# Editing a minibinder against the transcriptional repressor NrdR

Target, NrdR or a portion of it: MDCPFCSSQQSRVTDKRSSPGGIRRRRECLKCKRRYTTYEKISENGIFVLKKNGTKERFDRVKIETGVEKAFEKRPITKEQIEKMVKEIEEQLRRKGNKEVKSSIIGELVMRKIKKLDNVAYLRFASVYRDFQNIKDFKQELKDL

Starting binder, 81 residues: QNRFRRYRRILEEFPSLSEEQRMEALARFMPMFFRLLQFWRNGEEEDEEDVEEANELLDRAAELLIDVFREEKRRRRRAAQ

In silico complex, binder last:
Amino acid sequence: MDCPFCSSQQSRVTDKRSSPGGIRRRRECLKCKRRYTTYEKISENGIFVLKKNGTKERFDRVKIETGVEKAFEKRPITKEQIEKMVKEIEEQLRRKGNKEVKSSIIGELVMRKIKKLDNVAYLRFASVYRDFQNIKDFKQELKDL
Amino acid sequence: QNRFRRYRRILEEFPSLSEEQRMEALARFMPMFFRLLQFWRNGEEEDEEDVEEANELLDRAAELLIDVFREEKRRRRRAAQ
Repeated sequence: MDCPFCSSQQSRVTDKRSSPGGIRRRRECLKCKRRYTTYEKISENGIFVLKKNGTKERFDRVKIETGVEKAFEKRPITKEQIEKMVKEIEEQLRRKGNKEVKSSIIGELVMRKIKKLDNVAYLRFASVYRDFQNIKDFKQELKDL
Repeated sequence: QNRFRRYRRILEEFPSLSEEQRMEALARFMPMFFRLLQFWRNGEEEDEEDVEEANELLDRAAELLIDVFREEKRRRRRAAQ
């Protein structure tokens, strides 16, 4: 583990905190004495999301859950149903085995799952995800309802 | 508050329109629907009572829109037989 400031490999851990997602460690470089935080997690066949702008970020289940919860705001759908749906999406992505997945593919999976649960939430999510500008966009999306 | 009076009137009148009239009226319905979607997206910046009313109207509008396109789909399937 290289110090991000001076590249020394000599550090000590001053604090360690476990969480369901991994281990957070507070470190102090023994050479330059600067402090930094590192995060360690088990490599569970990491999935990266390829964004529209070409950047990559790690698949984050919580981000997806948050967006889905917004779509179901005031709808008669439980948090447990949302969590189950997001878990199923994650499992489908891992089963395909691809290390990188386009964000568009994740969005399509999310839309399919929402559609089965609640048409109003589906329309809300689809309007944002597809950036609908006119009735033609909605007409095409609504053909399968 | 009268902020959404026009939208409420549009939603109340829409079900009484004939099937052909509803398809023609969608051009007027959609700007209201998009405005309500913006309230749903950005509601943290608005008064909570207005956000609640806008969300109620959005739900009603979405259900009506879904019904219109389901009926249109049925009609097109019959015409294709």

The site spans the target's helices and loops at Lys70 to Arg75 and from Asn119 to Leu145. All structures and binding outcomes here are predictions from modeled interfaces, not measurements. Each variant is made from the current lead, the best design so far, and compared with it. Edited residues always belong to the binder.

## Variant 1: L58P

Should L58P be prioritized when choosing binders to make?

Result: No, predicted binding falls. Neither this variant nor the starting design docks convincingly, so contacts offer no explanation. Proline lacks a backbone amide hydrogen and may disrupt helix 3, where Leu58 sits.

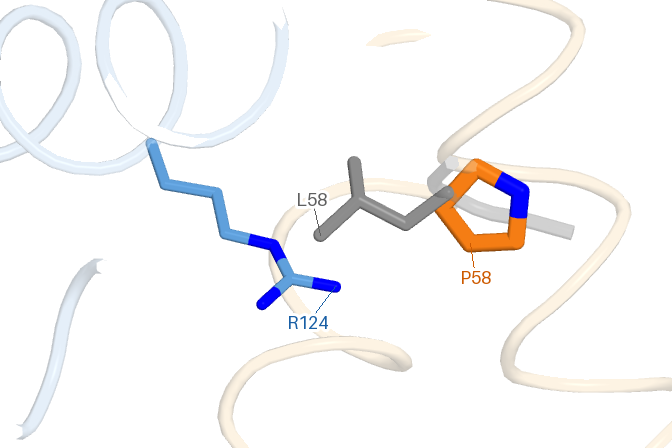
L58P near target Arg124, with the old side chain in gray, the new one in orange and target residues in blue. Only one of the repeated predictions is pictured each time, with dashes for its possible hydrogen bonds; only those that persist from model to model count as bonds in the text.

## Variant 2: L26T

How does predicted affinity change with L26T?

Result: It rises, and L26T is carried forward. The binder now takes up a credible pose, yet Thr26, in helix 2, makes no lasting contact with the target. The smaller, more polar side chain presumably acts indirectly, perhaps on how the helices sit together.

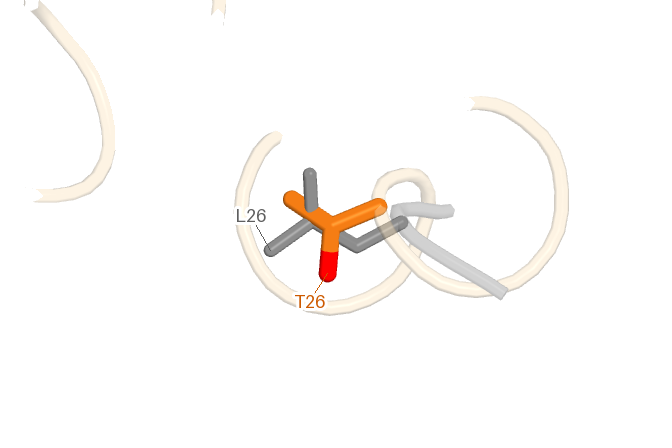
L26T, with the old binder laid onto the new pose and no target residue close enough to draw.

## Variant 3: W40E/R41Q

How does W40E/R41Q rate as a modification to binding?

Result: Harmful, most likely. In helix 2 of the current lead, Trp40 lies against the target's Lys70, Ala71, Arg124 and Val128. Arg41 touches target Ser127 and Val128, hydrogen-bonds to the backbone of Ser127 and Phe132, and forms a salt bridge with Asp131. With both the ring and the positive charge gone, the pose becomes uncertain. Either edit could be responsible.

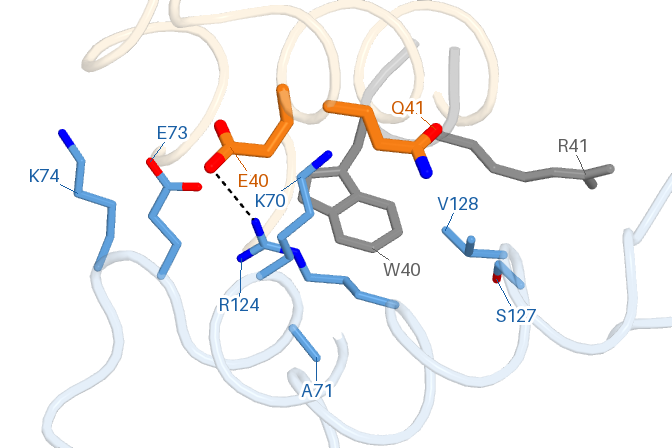
W40E/R41Q with target Lys70, Ala71, Arg124, Ser127 and Val128.

## Variant 4: L65V

Would you expect L65V to help the binder engage the target?

Result: No, predicted engagement is about the same, and the edit is not kept. Val65 in helix 3 meets target Leu142, as Leu65 does. Binder Phe33 gains contact with Leu142, and Phe34 with target Phe138, to no clear benefit. A smaller hydrophobic side chain seems sufficient here.

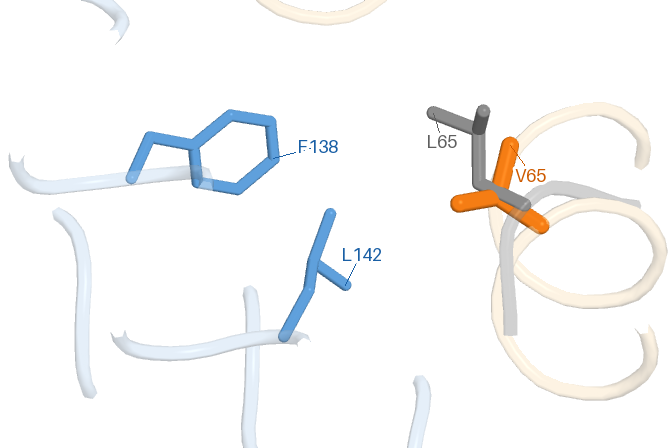
L65V beside target Phe138 and Leu142.

## Variant 5: F34D

What is the predicted binding consequence of F34D?

Result: Decline. Phe34 in helix 2 rests against target Asn134 and Ile135, whereas the aspartate variant has no reliable placement. A short, charged side chain is probably a poor cover for the nonpolar Ile135.

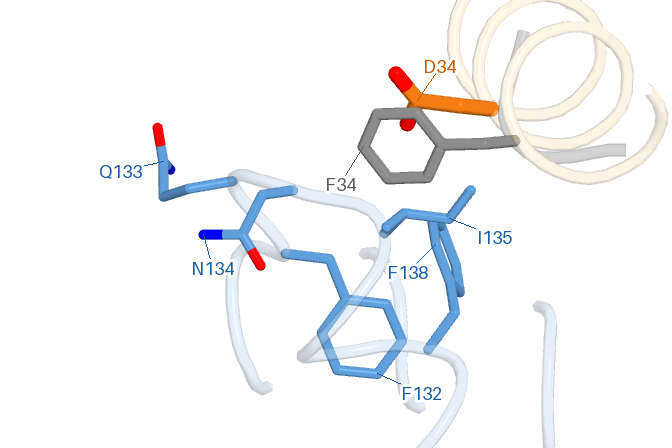
F34D near target Phe132, Asn134, Ile135 and Phe138.

## Variant 6: R41A

How would you describe the impact of R41A on binding?

Result: Strongly negative, most likely. Alanine cannot supply Arg41's salt bridge to target Asp131 or its hydrogen bonds to the Ser127 and Phe132 backbone, and the model finds no dependable pose. This single edit suggests that the arginine is an anchor in its own right.

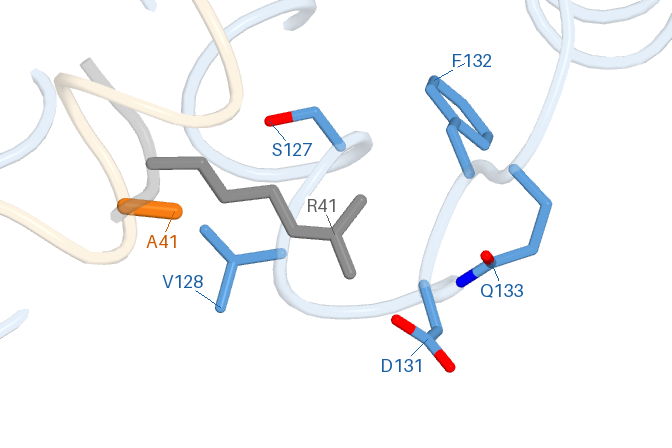
R41A with target Ser127, Val128, Asp131 and Phe132.

## Variant 7: L37K/E63A

Does L37K/E63A deserve priority among binders to make?

Result: No, binding is predicted to fall. Leu37 in helix 2 nestles against target Ser127 and Phe138, while Glu63 in helix 3 pairs with target Arg75. The variant no longer docks clearly. Burying a lysine and removing a salt bridge are both plausible costs, which this pair cannot separate.

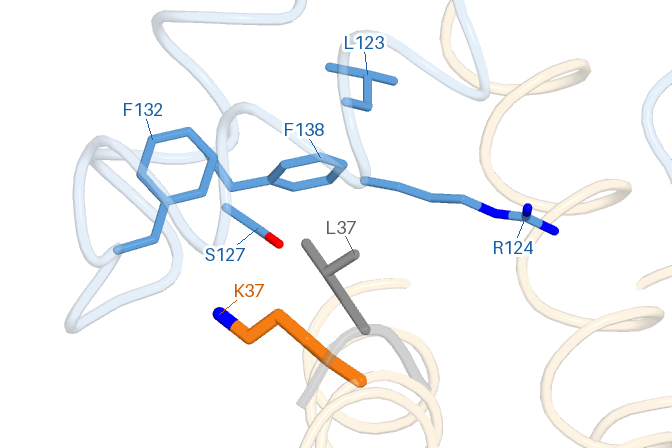
L37K near target Ser127 and Phe138, with the variant laid onto the earlier design's pose.

## Variant 8: M30R/I66M

What happens to predicted affinity with M30R/I66M?

Result: It falls. Met30 in helix 2 reaches the target's Ile135, Phe138, Lys139 and Leu142, and Ile66 in helix 3 meets its Asn119, Leu123 and Leu145. The edited binder's position is unresolved. Arginine brings charge to a largely nonpolar patch beside a lysine, and methionine changes the shape at 66. Either may spoil the fit.

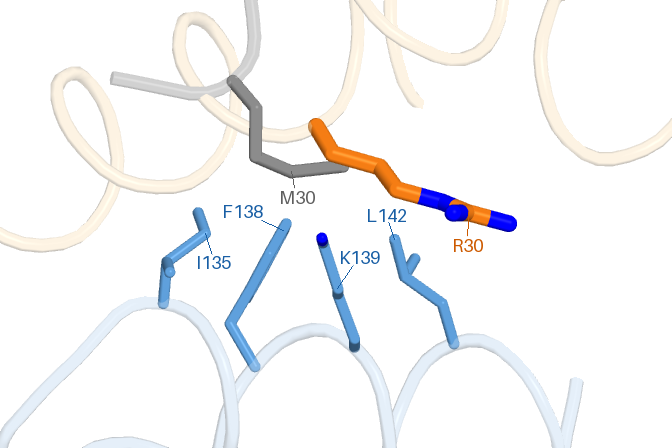
M30R with target Ile135, Phe138, Lys139 and Leu142.

## Variant 9: F34Y/W40N

What rating does F34Y/W40N earn for binding?

Result: Probably harmful. The pose becomes unreliable. Tyrosine adds a hydroxyl to the ring by target Asn134 and Ile135, while asparagine is too small to span target Lys70, Ala71, Arg124 and Val128 as Trp40 does. Both variants that replace Trp40 are predicted to be weaker, but each carries a second edit.

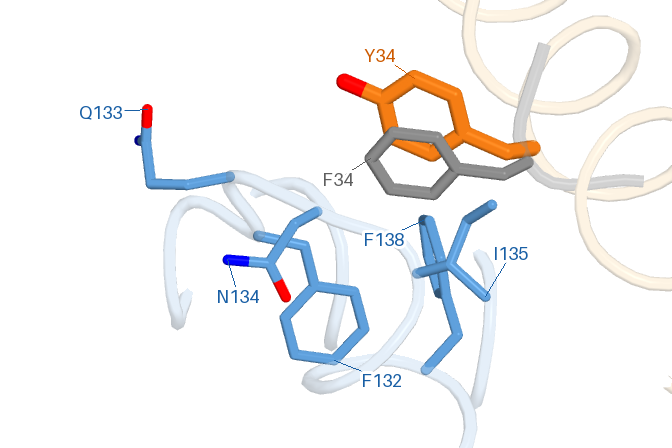
F34Y near target Phe132, Asn134, Ile135 and Phe138.

## Variant 10: L37S

Is L37S expected to help the binder engage NrdR?

Result: No, it should hinder engagement. Leu37 fills the space by target Ser127 and Phe138, and with serine no convincing complex emerges. Together with the lysine in variant 7, this suggests that the position needs nonpolar bulk.

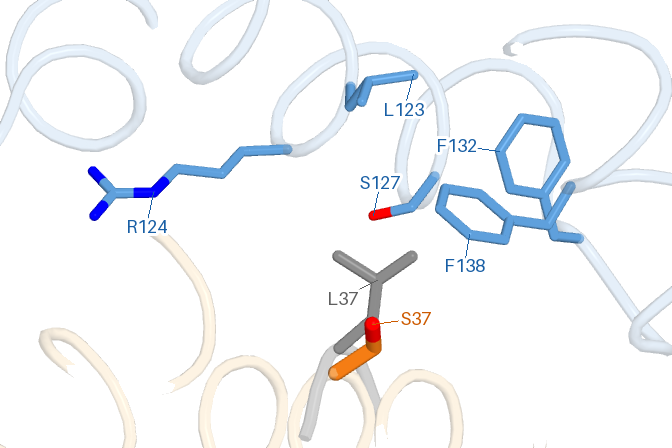
L37S near target Ser127 and Phe138, with the variant laid onto the earlier design's pose.

## Variant 11: F69D

Which word sums up the predicted effect of F69D on binding?

Result: Decline. Phe69 in helix 3 lies across the target's Lys139, Leu142 and Lys143. Aspartate might seem a good partner for two lysines, but it leaves the pose in doubt. The ring probably serves to cover the leucine and the lysines' hydrocarbon stems.

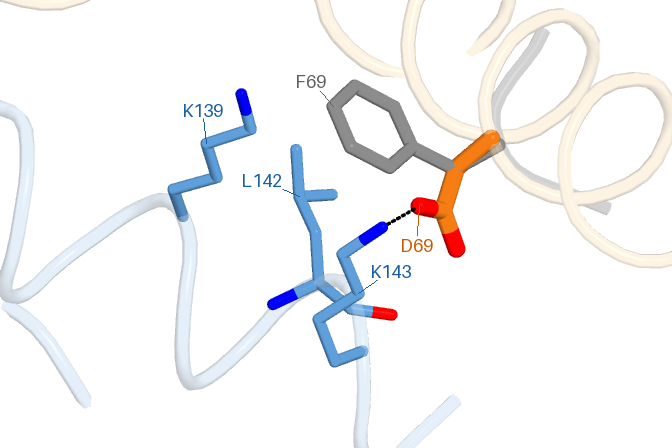
F69D with target Lys139, Leu142 and Lys143.

## Variant 12: E52D

What impact does E52D have on binding?

Result: Negligible, most likely, and Glu52 stays. Both glutamate and aspartate form a salt bridge from helix 3 to target Lys74. The flexible lysine can apparently accommodate an acid that is one carbon shorter.

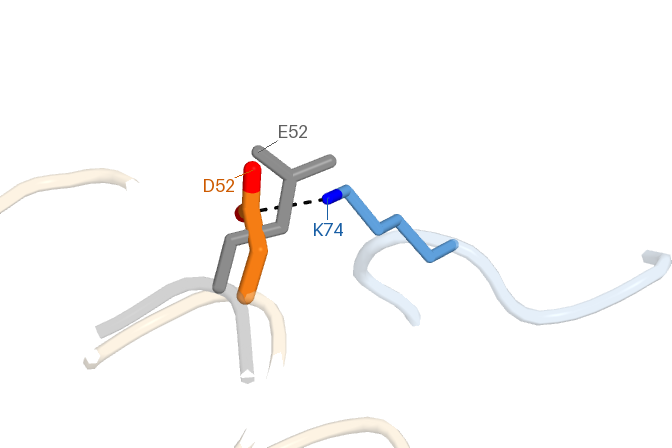
E52D beside target Lys74.

## Variant 13: N55E

Should N55E move up the list of binders to make?

Result: No, modeled binding falls. Asn55 in helix 3 only grazes target Arg124, and the glutamate variant has no trustworthy pose. So faint a contact explains little, though repulsion from nearby target Glu73 might outweigh any attraction to the arginine.

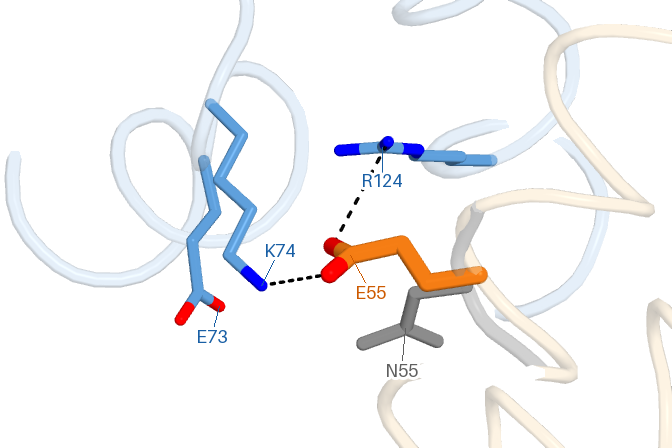
N55E near target Glu73, Lys74 and Arg124.

## Variant 14: F33T/E45G

How does predicted affinity respond to F33T/E45G?

Result: It rises greatly, and both edits join L26T in the current lead. Phe33 in helix 2 touches target Leu123 and Phe138, while Thr33 keeps only Phe138. Loop position 45 has no persistent target contact either way. Elsewhere, binder Phe34 gains target Phe138, Leu37 gains Phe132, and Glu63 gains Val120. Less bulk at 33 or a more flexible loop may let the helices settle closer, but neither edit is tested alone.

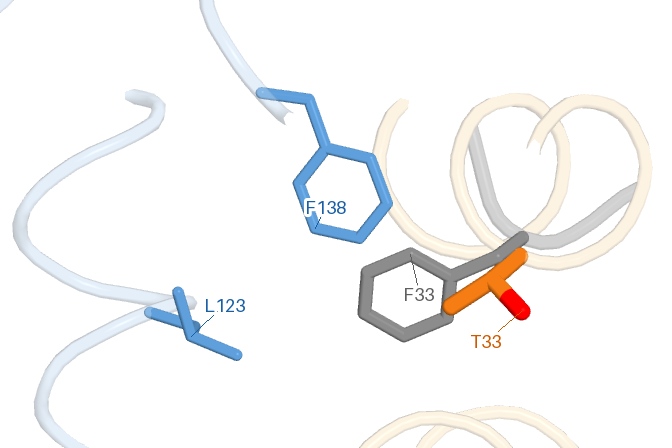
F33T beside target Leu123 and Phe138.

## Variant 15: F34E/L65F

How would you rate F34E/L65F for binding?

Result: Very harmful, most likely. Phe34 now contacts the target's Phe132, Asn134, Ile135 and Phe138, and Leu65 meets its Phe138 and Leu142. The variant cannot be placed with any certainty. An acid at 34 echoes the unfavorable F34D, but a bulkier ring at 65 could also crowd the interface.

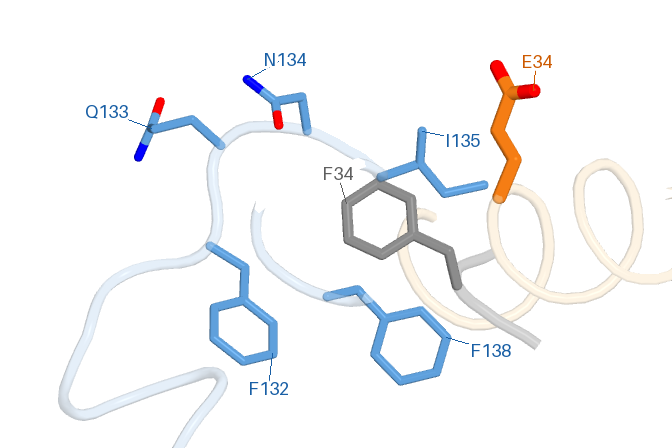
F34E near target Phe132, Asn134, Ile135 and Phe138, with the variant laid onto the earlier design's pose.

## Variant 16: R41D

Would you expect R41D to aid engagement with the target?

Result: No, it should hinder engagement severely. Aspartate cannot donate Arg41's hydrogen bonds to the target's Ser127 and Phe132 backbone, and it brings a like charge toward Asp131. No clear pose remains. Since alanine also fares far worse in the predictions, losing arginine is probably costly even without repulsion.

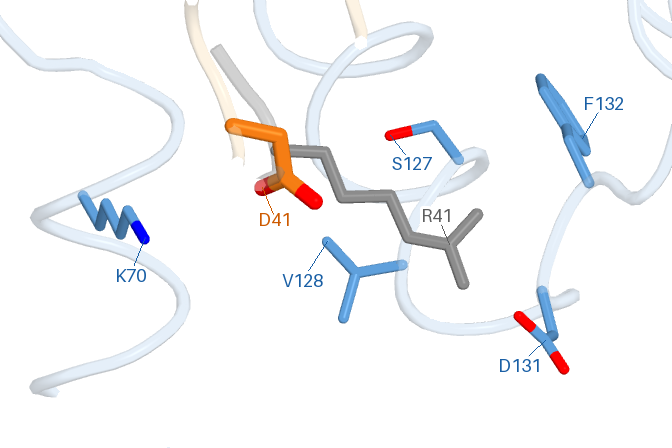
R41D near target Ser127, Asp131 and Phe132, with the variant laid onto the earlier design's pose.

## Variant 17: F69A

What is F69A predicted to do to binding?

Result: Decline. Where Phe69 covers target Lys139, Leu142 and Lys143, alanine just brushes Leu142. The binder still docks, unlike with F69D, but both results point to a need for a broad nonpolar surface here.

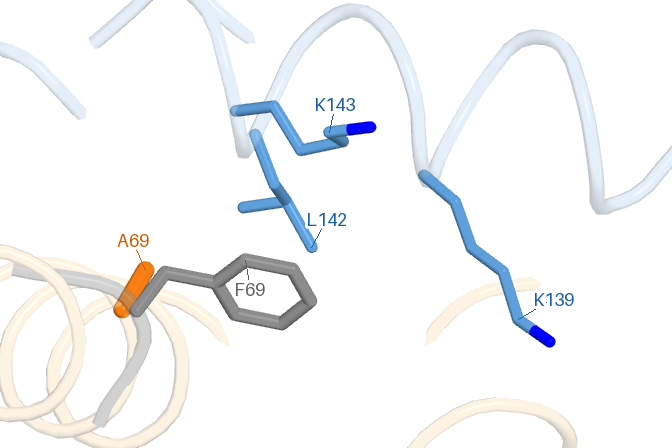
F69A with target Lys139, Leu142 and Lys143.

## Variant 18: D59N

How would you describe the effect of D59N on binding?

Result: Positive, most likely, and D59N joins the current lead. Asp59 in helix 3 forms salt bridges with target Arg75 and Arg124. Asparagine gives these up, but hydrogen-bonds to Arg124 and the backbone of target Glu73 while still touching Arg75 and Val120. Binder Trp40 and Asn55 gain hydrogen bonds to Glu73, and Glu52 adds packing against target Lys74, though Phe34 loses target Phe132. An amide can donate as well as accept hydrogen bonds, which may suit this mixed-charge patch better than an acid.

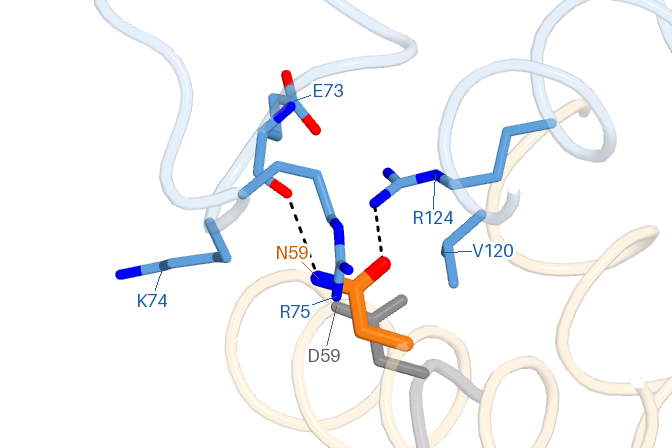
D59N with target Glu73, Lys74, Arg75, Val120 and Arg124.

## Variant 19: R70W

Should R70W be prioritized when picking binders to make?

Result: There is no particular reason to, as predicted binding is about the same, and Arg70 stays. Either side chain in this helix 3 position only skims target Asn119 and Leu145. Binder Glu63 gains packing with target Arg75, while Asn59 loses target Val120. The position seems too peripheral for a large ring to add much.

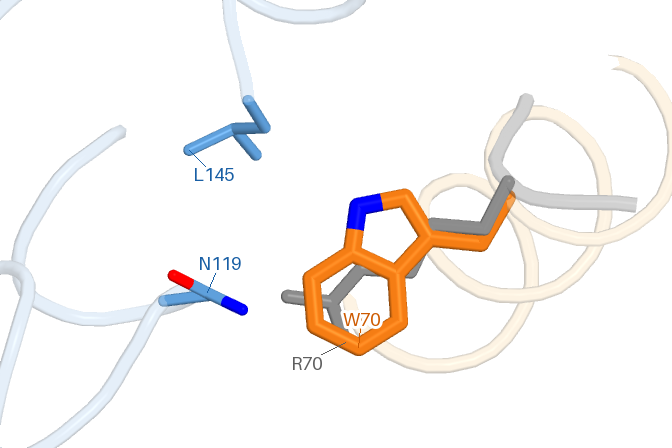
R70W near target Asn119 and Leu145.

## The final design

The best design overall is variant 18, carrying L26T/F33T/E45G/D59N. It has a confidently modeled interface and is predicted to bind far better than the start.

Final sequence: QNRFRRYRRILEEFPSLSEEQRMEATARFMPMTFRLLQFWRNGEGEDEEDVEEANELLNRAAELLIDVFREEKRRRRRAAQ

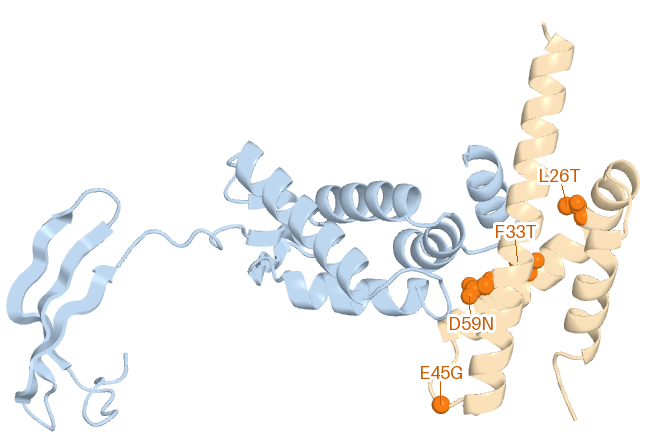
The whole final complex, with the target in pale blue, the binder in pale orange and side chains that differ from the start as orange spheres.

## What this target wants from a binder

The predictions favor nonpolar cover from binder helices 2 and 3 over the target's Leu123, Ile135, Phe138 and Leu142. Single edits support keeping an aromatic ring at 34 and 69 and leucine at 37. Binder Met30, Trp40 and Ile66 also make broad contacts, although they are changed only in pairs. Position 65 accepts leucine or valine.

Among polar contacts, the predictions strongly favor binder Arg41, facing target Asp131 and the nearby backbone. They prefer neutral amides at 55 and 59, between target Glu73 and Arg124. Either acid serves at 52 opposite target Lys74, and binder Glu63 pairs with target Arg75. Thr26 helps without steady contact, and Thr33 and Gly45 are favored as a pair.

The models argue against replacing Arg41, putting small or charged side chains at 34, 37 or 69, and placing proline at 58. Above all, a nearby target lysine or arginine is not reason enough for an acid: at 55, 59 and 69, the neutral residue is predicted to bind better.